The starting design is a 94-residue helical minibinder that lies against the chemotaxis protein CheW from Erythrobacteraceae, touching it mainly with its second, third and fifth helices.

CheW sequence: MAEMVLIVTMAGEKVAVRTTLITTVIQLATVCPVPRAPEHVAGITALRSRGMLVIDCRVSLGENEVAECSVDNHAVVIEMEGHAYALAVDGVHDVSEIISGPAPVQVSLPGNWKNASEGMVELPTGSAMLVDPFRLIAGPVQEVDAA

Starting binder: SKKYEEKVKYLIEEGFIKEKNADEDLKTMKELQKKFSDEELKSMADQLIGYLSKFSKNPKKAKKILKFLKKNFPSVKDKAISLFIVMRKLLDGN

Folding the sequences together gives this model.
Amino acid sequence: MAEMVLIVTMAGEKVAVRTTLITTVIQLATVCPVPRAPEHVAGITALRSRGMLVIDCRVSLGENEVAECSVDNHAVVIEMEGHAYALAVDGVHDVSEIISGPAPVQVSLPGNWKNASEGMVELPTGSAMLVDPFRLIAGPVQEVDAA
Amino acid sequence: SKKYEEKVKYLIEEGFIKEKNADEDLKTMKELQKKFSDEELKSMADQLIGYLSKFSKNPKKAKKILKFLKKNFPSVKDKAISLFIVMRKLLDGN
Repeated sequence: MAEMVLIVTMAGEKVAVRTTLITTVIQLATVCPVPRAPEHVAGITALRSRGMLVIDCRVSLGENEVAECSVDNHAVVIEMEGHAYALAVDGVHDVSEIISGPAPVQVSLPGNWKNASEGMVELPTGSAMLVDPFRLIAGPVQEVDAA
Repeated sequence: SKKYEEKVKYLIEEGFIKEKNADEDLKTMKELQKKFSDEELKSMADQLIGYLSKFSKNPKKAKKILKFLKKNFPSVKDKAISLFIVMRKLLDGN
């Protein structure tokens, strides 16, 4: 069965997210920062009386040197165990069909990309990294056995 | 206003937040109350509990703190607001 992905830009890179995991795509309006929340949690917002944690995908991926905050008002809403999370992304592009994969990434990945990646998928437009949004919600991982 | 000052004092006395953060925490409580309805805050509290259950680095400590908040902050709104204030402590395992 053909699987579909949504192509988004995270931390300056085009990546793929499985559409079966996506509830909707929204424009973020109000995000209320919560002091002392983990850095990858940008704050909280609400959509139709439903509260959501907003996840900064750049921070979750460990990217500190990315260009200044641009006007990026889009988020991909992921539902996990009955709870919605708004993944703030740099851009939202097209839906695409997976031709093959995922296949293991053969190179060392910086930051938290290794933990967030499910591998490379082939699309009609070329290869893209498939990311696991649940790993982005969890945030950066610093495991000792990652050596 | 005075209600949230008492809650911040209580959280300081119980060691969940530091006195140096009290003014910022109080402002956050008032902002959350103003920006979101009680229904939205309840939804956010439920979401935060789910997040902690799944992603806490110390789930036993997180469970104990959540039980404490449920016992000592009777309204869902107050629990949600208090949980957001202490969220980092729960997630960092401190």

Helix 3 runs from Glu39 and Glu40, beside CheW's Ser49, across target strands to Phe55, against CheW's Ile137 and Ala138. Helices 2 and 5 meet the target loop around Arg36, which forms a salt bridge with the binder's Asp25. All structures and binding effects here are a model's predictions, presumably sensible but not measured.

The first step puts phenylalanine in place of Tyr10, for a predicted gain, and becomes the current lead. Neither ring in helix 1 keeps contact with CheW. The binder's Arg88 gains a hydrogen bond to the backbone of target Arg36, but how removing a hydroxyl would cause that is unclear.

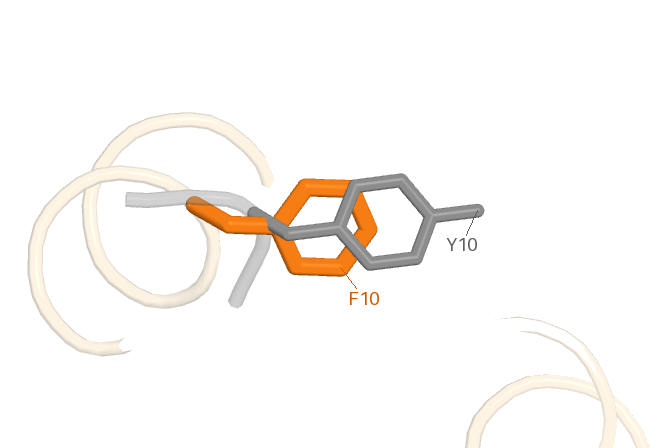
Phenylalanine (orange) in place of Tyr10 (gray), with no target residue (blue in the close-ups) near enough to draw. Each close-up shows one of several predicted models, with close polar atoms joined by dashes; a bond that most other predictions lack is treated as absent in the text.

With lysine in place of Glu39, predicted binding is weaker. The glutamate in helix 3 rests against CheW's Ser49, and after the charge reversal the model cannot place the binder reliably. A positive charge may be unwelcome here.

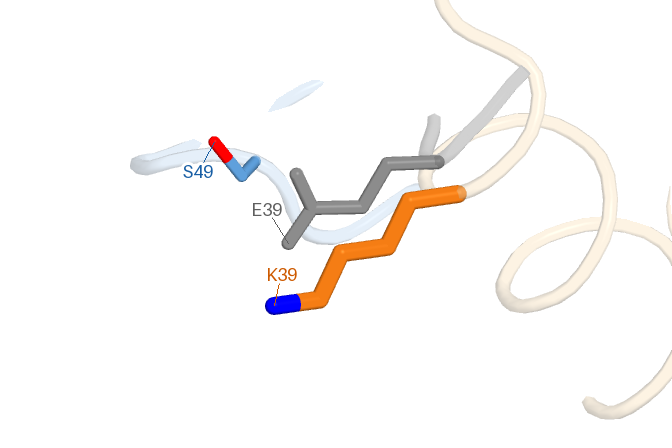
Lysine in place of Glu39, beside target Ser49.

Valine in place of Ile12, with leucine in place of Val86, scores about level with the current lead, which stays. These positions in helices 1 and 5 make no lasting contact with CheW before or after.

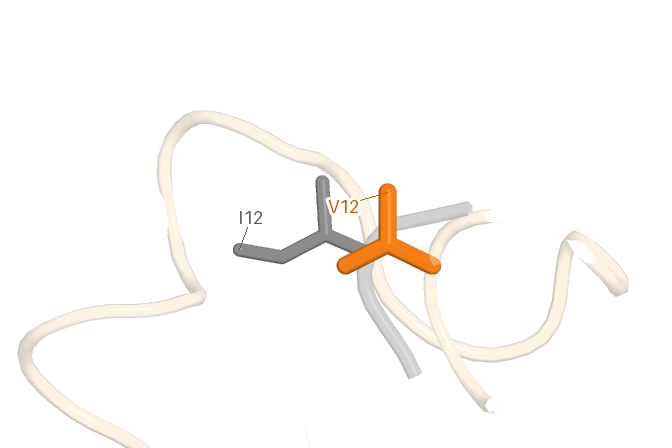
Valine in place of Ile12, with no target residue near enough to draw.

Valine in place of Tyr51 brings a large predicted loss. From helix 3, the tyrosine lies against CheW's Leu53, Tyr85 and Ile137 and hydrogen-bonds to its His40 and the Ile137 backbone. Valine has neither the reach nor the hydroxyl, which probably explains why no convincing complex emerges.

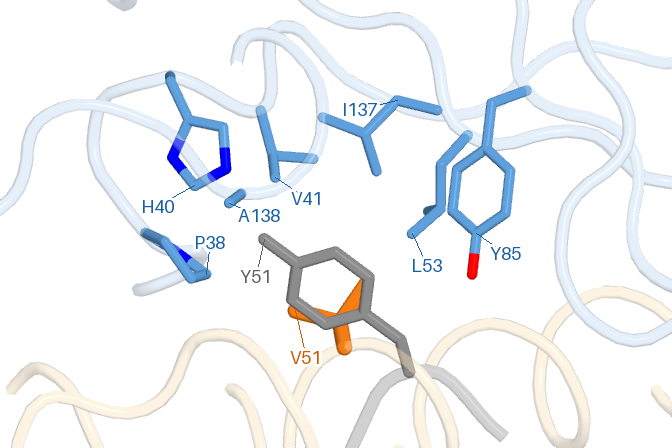
Valine in place of Tyr51, among target His40, Leu53, Tyr85 and Ile137.

Glycines in place of Glu40 and Lys57 score far below the current lead, and the docking becomes uncertain. Glu40 had touched CheW's Ala46 and Ser49, while Lys57, in a loop, had no steady partner. Glycine removes that packing and may loosen helix 3, though either change could be responsible.

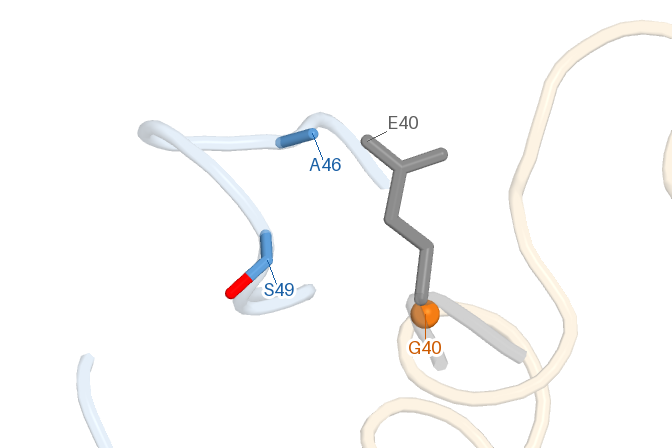
Glycine in place of Glu40, near target Ala46 and Ser49.

With glutamate in place of Asp46 and tryptophan in place of Phe84, the modelled interaction gets weaker. Position 46 goes from grazing CheW's His83 to bonding with it through the binder's backbone. The larger ring at 84 keeps target Val34 but trades Ile44 for Pro35, and the binder's Arg88 loses its hydrogen bonds to that loop's backbone. The extra bulk may shift how helix 5 sits.

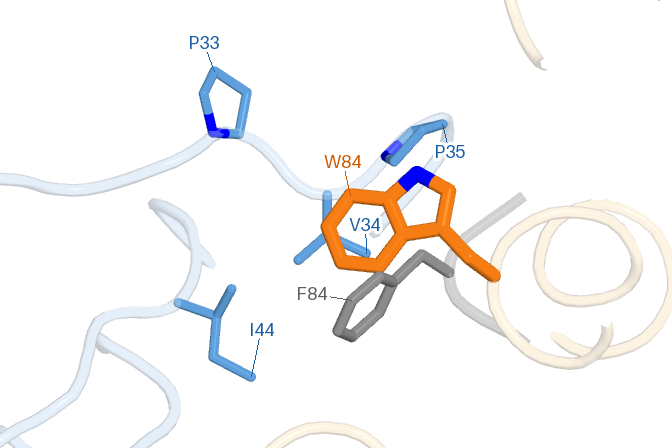
Tryptophan in place of Phe84, with target Val34, Pro35 and Ile44.

Leucine in place of Met44, together with asparagine in place of Gln47, is predicted to boost binding, and both are carried forward. Leucine keeps CheW's Ile44 and exchanges its Thr45 and Ala46 for Gly51. Asparagine gives up packing against target Met52 and Leu53, but hydrogen-bonds to the backbone of Gly51 as well as Ala84. The shorter amide seems suited to bridging these strands, although its effect is not separated from the leucine's.

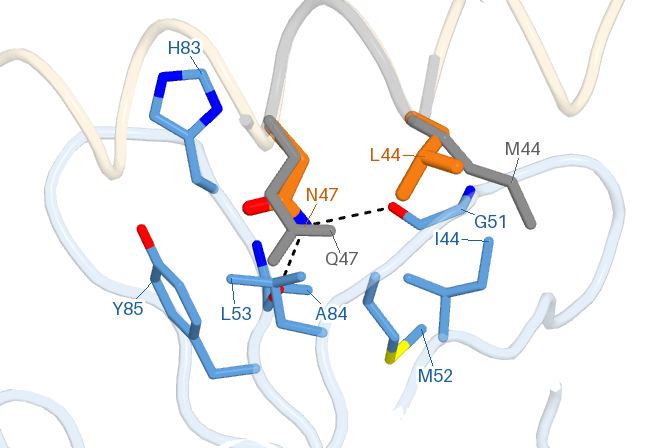
Leucine in place of Met44 and asparagine in place of Gln47, facing target Ile44, Gly51 and Ala84.

Next come methionine in place of Leu32 and glutamine in place of Arg88, a large predicted gain that gives a new lead. In helix 2, methionine settles against CheW's Ile44, which leucine only brushed. Glutamine lies against target Arg36, where arginine had put two positive charges close together, and the backbone of the binder's Ile85 now bonds to that same residue. Better hydrophobic packing and less repulsion could both contribute.

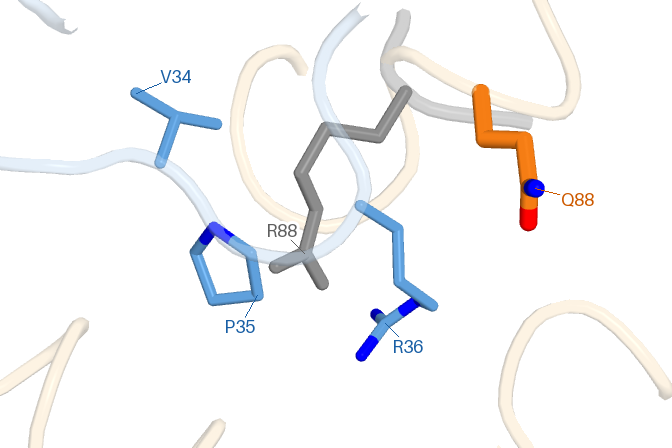
Glutamine in place of Arg88, beside target Val34, Pro35 and Arg36.

Tyrosine in place of Asn47, with glutamate in place of Lys57, makes predicted binding far weaker. Asparagine had bridged the backbones of CheW's Gly51 and Ala84, and now the binder finds no dependable position. Since Lys57 had no lasting target contact, crowding by the ring is the likelier cause.

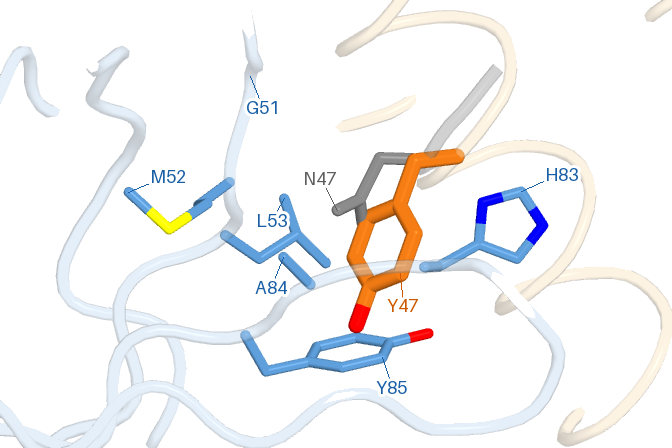
Tyrosine in place of Asn47, laid onto the earlier design's pose near target Gly51 and Ala84.

Phenylalanine in place of Met32 and tyrosine in place of Phe55 together score below the current lead. Position 32 still meets CheW's Ile44, whereas the ring at 55 keeps target Ala138 but leaves Ile137 for Met80. A hydroxyl may suit that nonpolar patch poorly, or the rigid ring at 32 may fit less well than methionine.

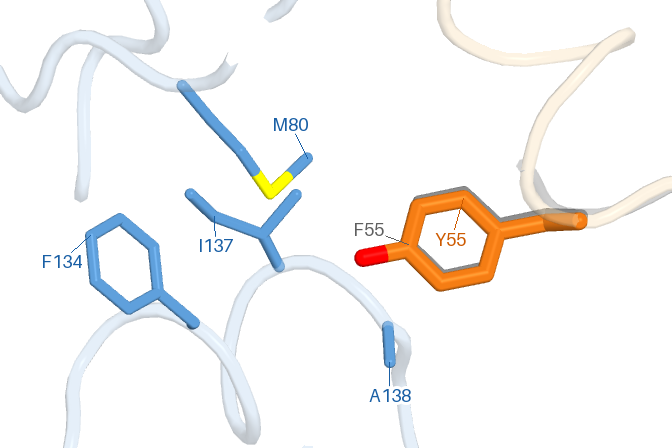
Tyrosine in place of Phe55, with target Met80, Ile137 and Ala138.

Asparagine in place of Gln88, with glutamate in place of Leu91, is predicted to diminish binding sharply. The old side chains lay against CheW's Arg36 and Pro38 respectively, and the new ones hardly reach them. The binder's Ile85 also loses its backbone bond. A shorter amide and a charge facing proline plausibly loosen helix 5 from this loop.

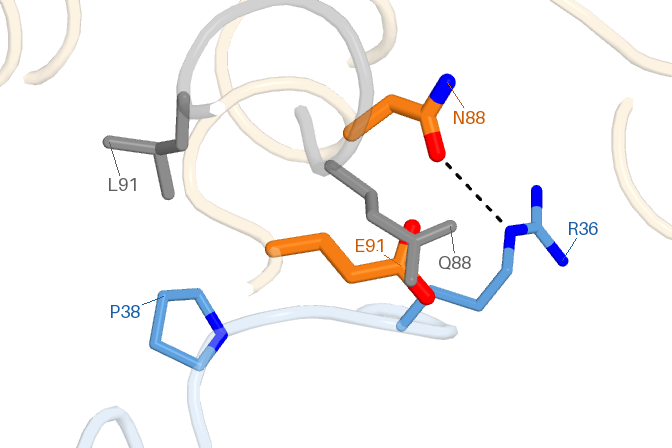
Asparagine in place of Gln88 and glutamate in place of Leu91, opposite target Arg36 and Pro38.

With tyrosine in place of Lys35 and arginine in place of Gln88, the modelled interaction gets much weaker. Tyrosine drops the lysine's contact with CheW's Thr30. Arginine stays against target Arg36 and adds a hydrogen bond to the backbone of neighbouring Ala37, but brings back the positive charge. That charge, the lost contact or both may be the cost.

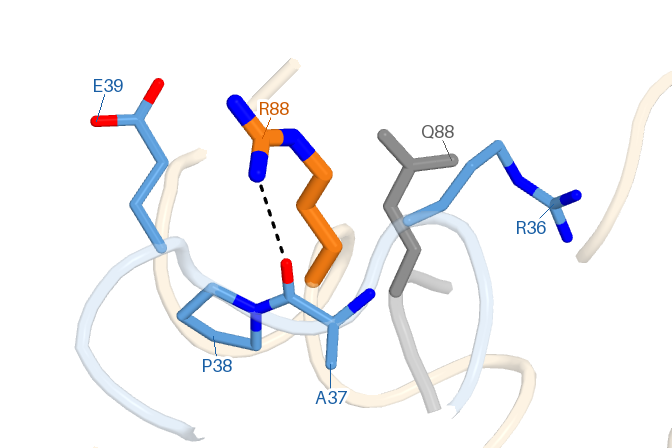
Arginine in place of Gln88, by target Arg36 and Ala37.

Lysine in place of Glu40, paired with tyrosine in place of Phe55, gives a large predicted loss. Glu40 had met CheW's Ala46 and Ser49, and Phe55 its Ile137 and Ala138; now the whole arrangement is uncertain. The earlier Tyr55 variant still docked, which casts suspicion on the lysine.

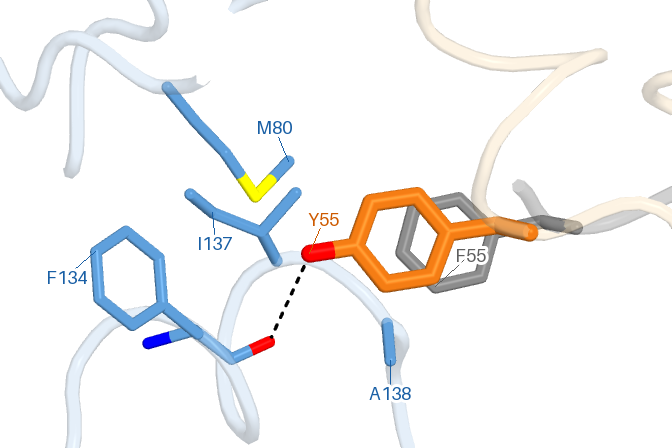
Tyrosine in place of Phe55, near target Met80, Phe134, Ile137 and Ala138.

Valine in place of Asn21, with lysine in place of Glu40, scores far below the current lead, again without a trustworthy complex. Asn21 had rested on CheW's Arg36, so its removal may matter. Still, every variant lacking Glu40 fares badly, suggesting that glutamate suits the spot by target Ala46 and Ser49, though it is never changed alone.

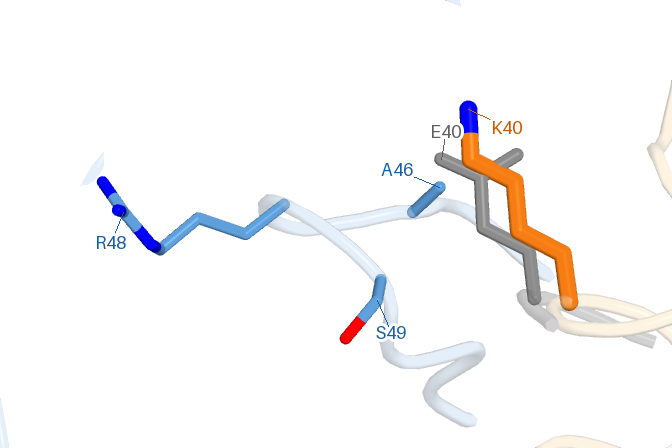
Lysine in place of Glu40, beside target Ala46, Arg48 and Ser49.

Valine in place of Lys54 and phenylalanine in place of Leu91 leave predicted binding much weaker. Valine touches CheW's Phe134 but forfeits the salt bridge to its Glu81. Phenylalanine spreads from target Pro38 onto Ala37 and Val41, while the binder's Ile85 loses its backbone bond to target Arg36. The added packing apparently cannot repay the lost polar contacts.

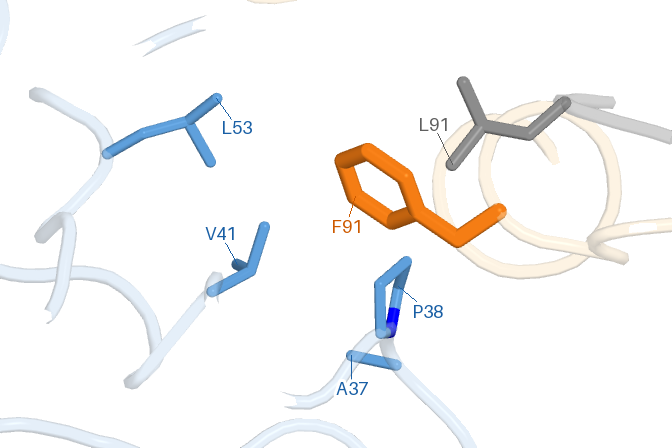
Phenylalanine in place of Leu91, with target Ala37, Pro38 and Val41.

The best design overall carries phenylalanine in place of Tyr10, methionine in place of Leu32, leucine in place of Met44, asparagine in place of Gln47 and glutamine in place of Arg88. It scores far above the start, and its interface is predicted with confidence.

Final binder: SKKYEEKVKFLIEEGFIKEKNADEDLKTMKEMQKKFSDEELKSLADNLIGYLSKFSKNPKKAKKILKFLKKNFPSVKDKAISLFIVMQKLLDGN

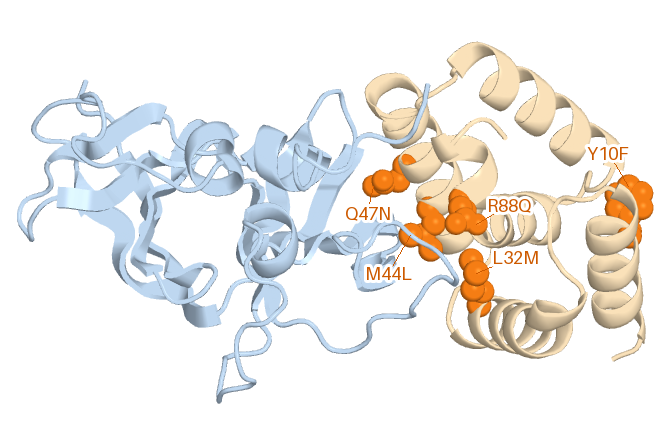
The final complex, with CheW pale blue, the binder pale orange and the changed side chains as orange spheres.

Against CheW, the predictions favor a helix 3 anchored by a tyrosine at 51 that both packs and hydrogen-bonds, and they prefer glutamate to lysine at 39. The other interface preferences are inferred from paired changes: flexible hydrophobic side chains at 32 and 44 and phenylalanine at 84 around target Ile44, a short amide at 47 for the strand backbones, glutamate at 40, lysine at 54 facing target Glu81, and phenylalanine at 55. Along the target loop from Arg36 to Pro38, they favor neutral glutamine at 88, leucine at 91 and an intact backbone bond from the binder's Ile85. They argue against positive charge at 39, 40 or 88, a small side chain at 51, bulkier rings at 47 or 84, and an acid at 91.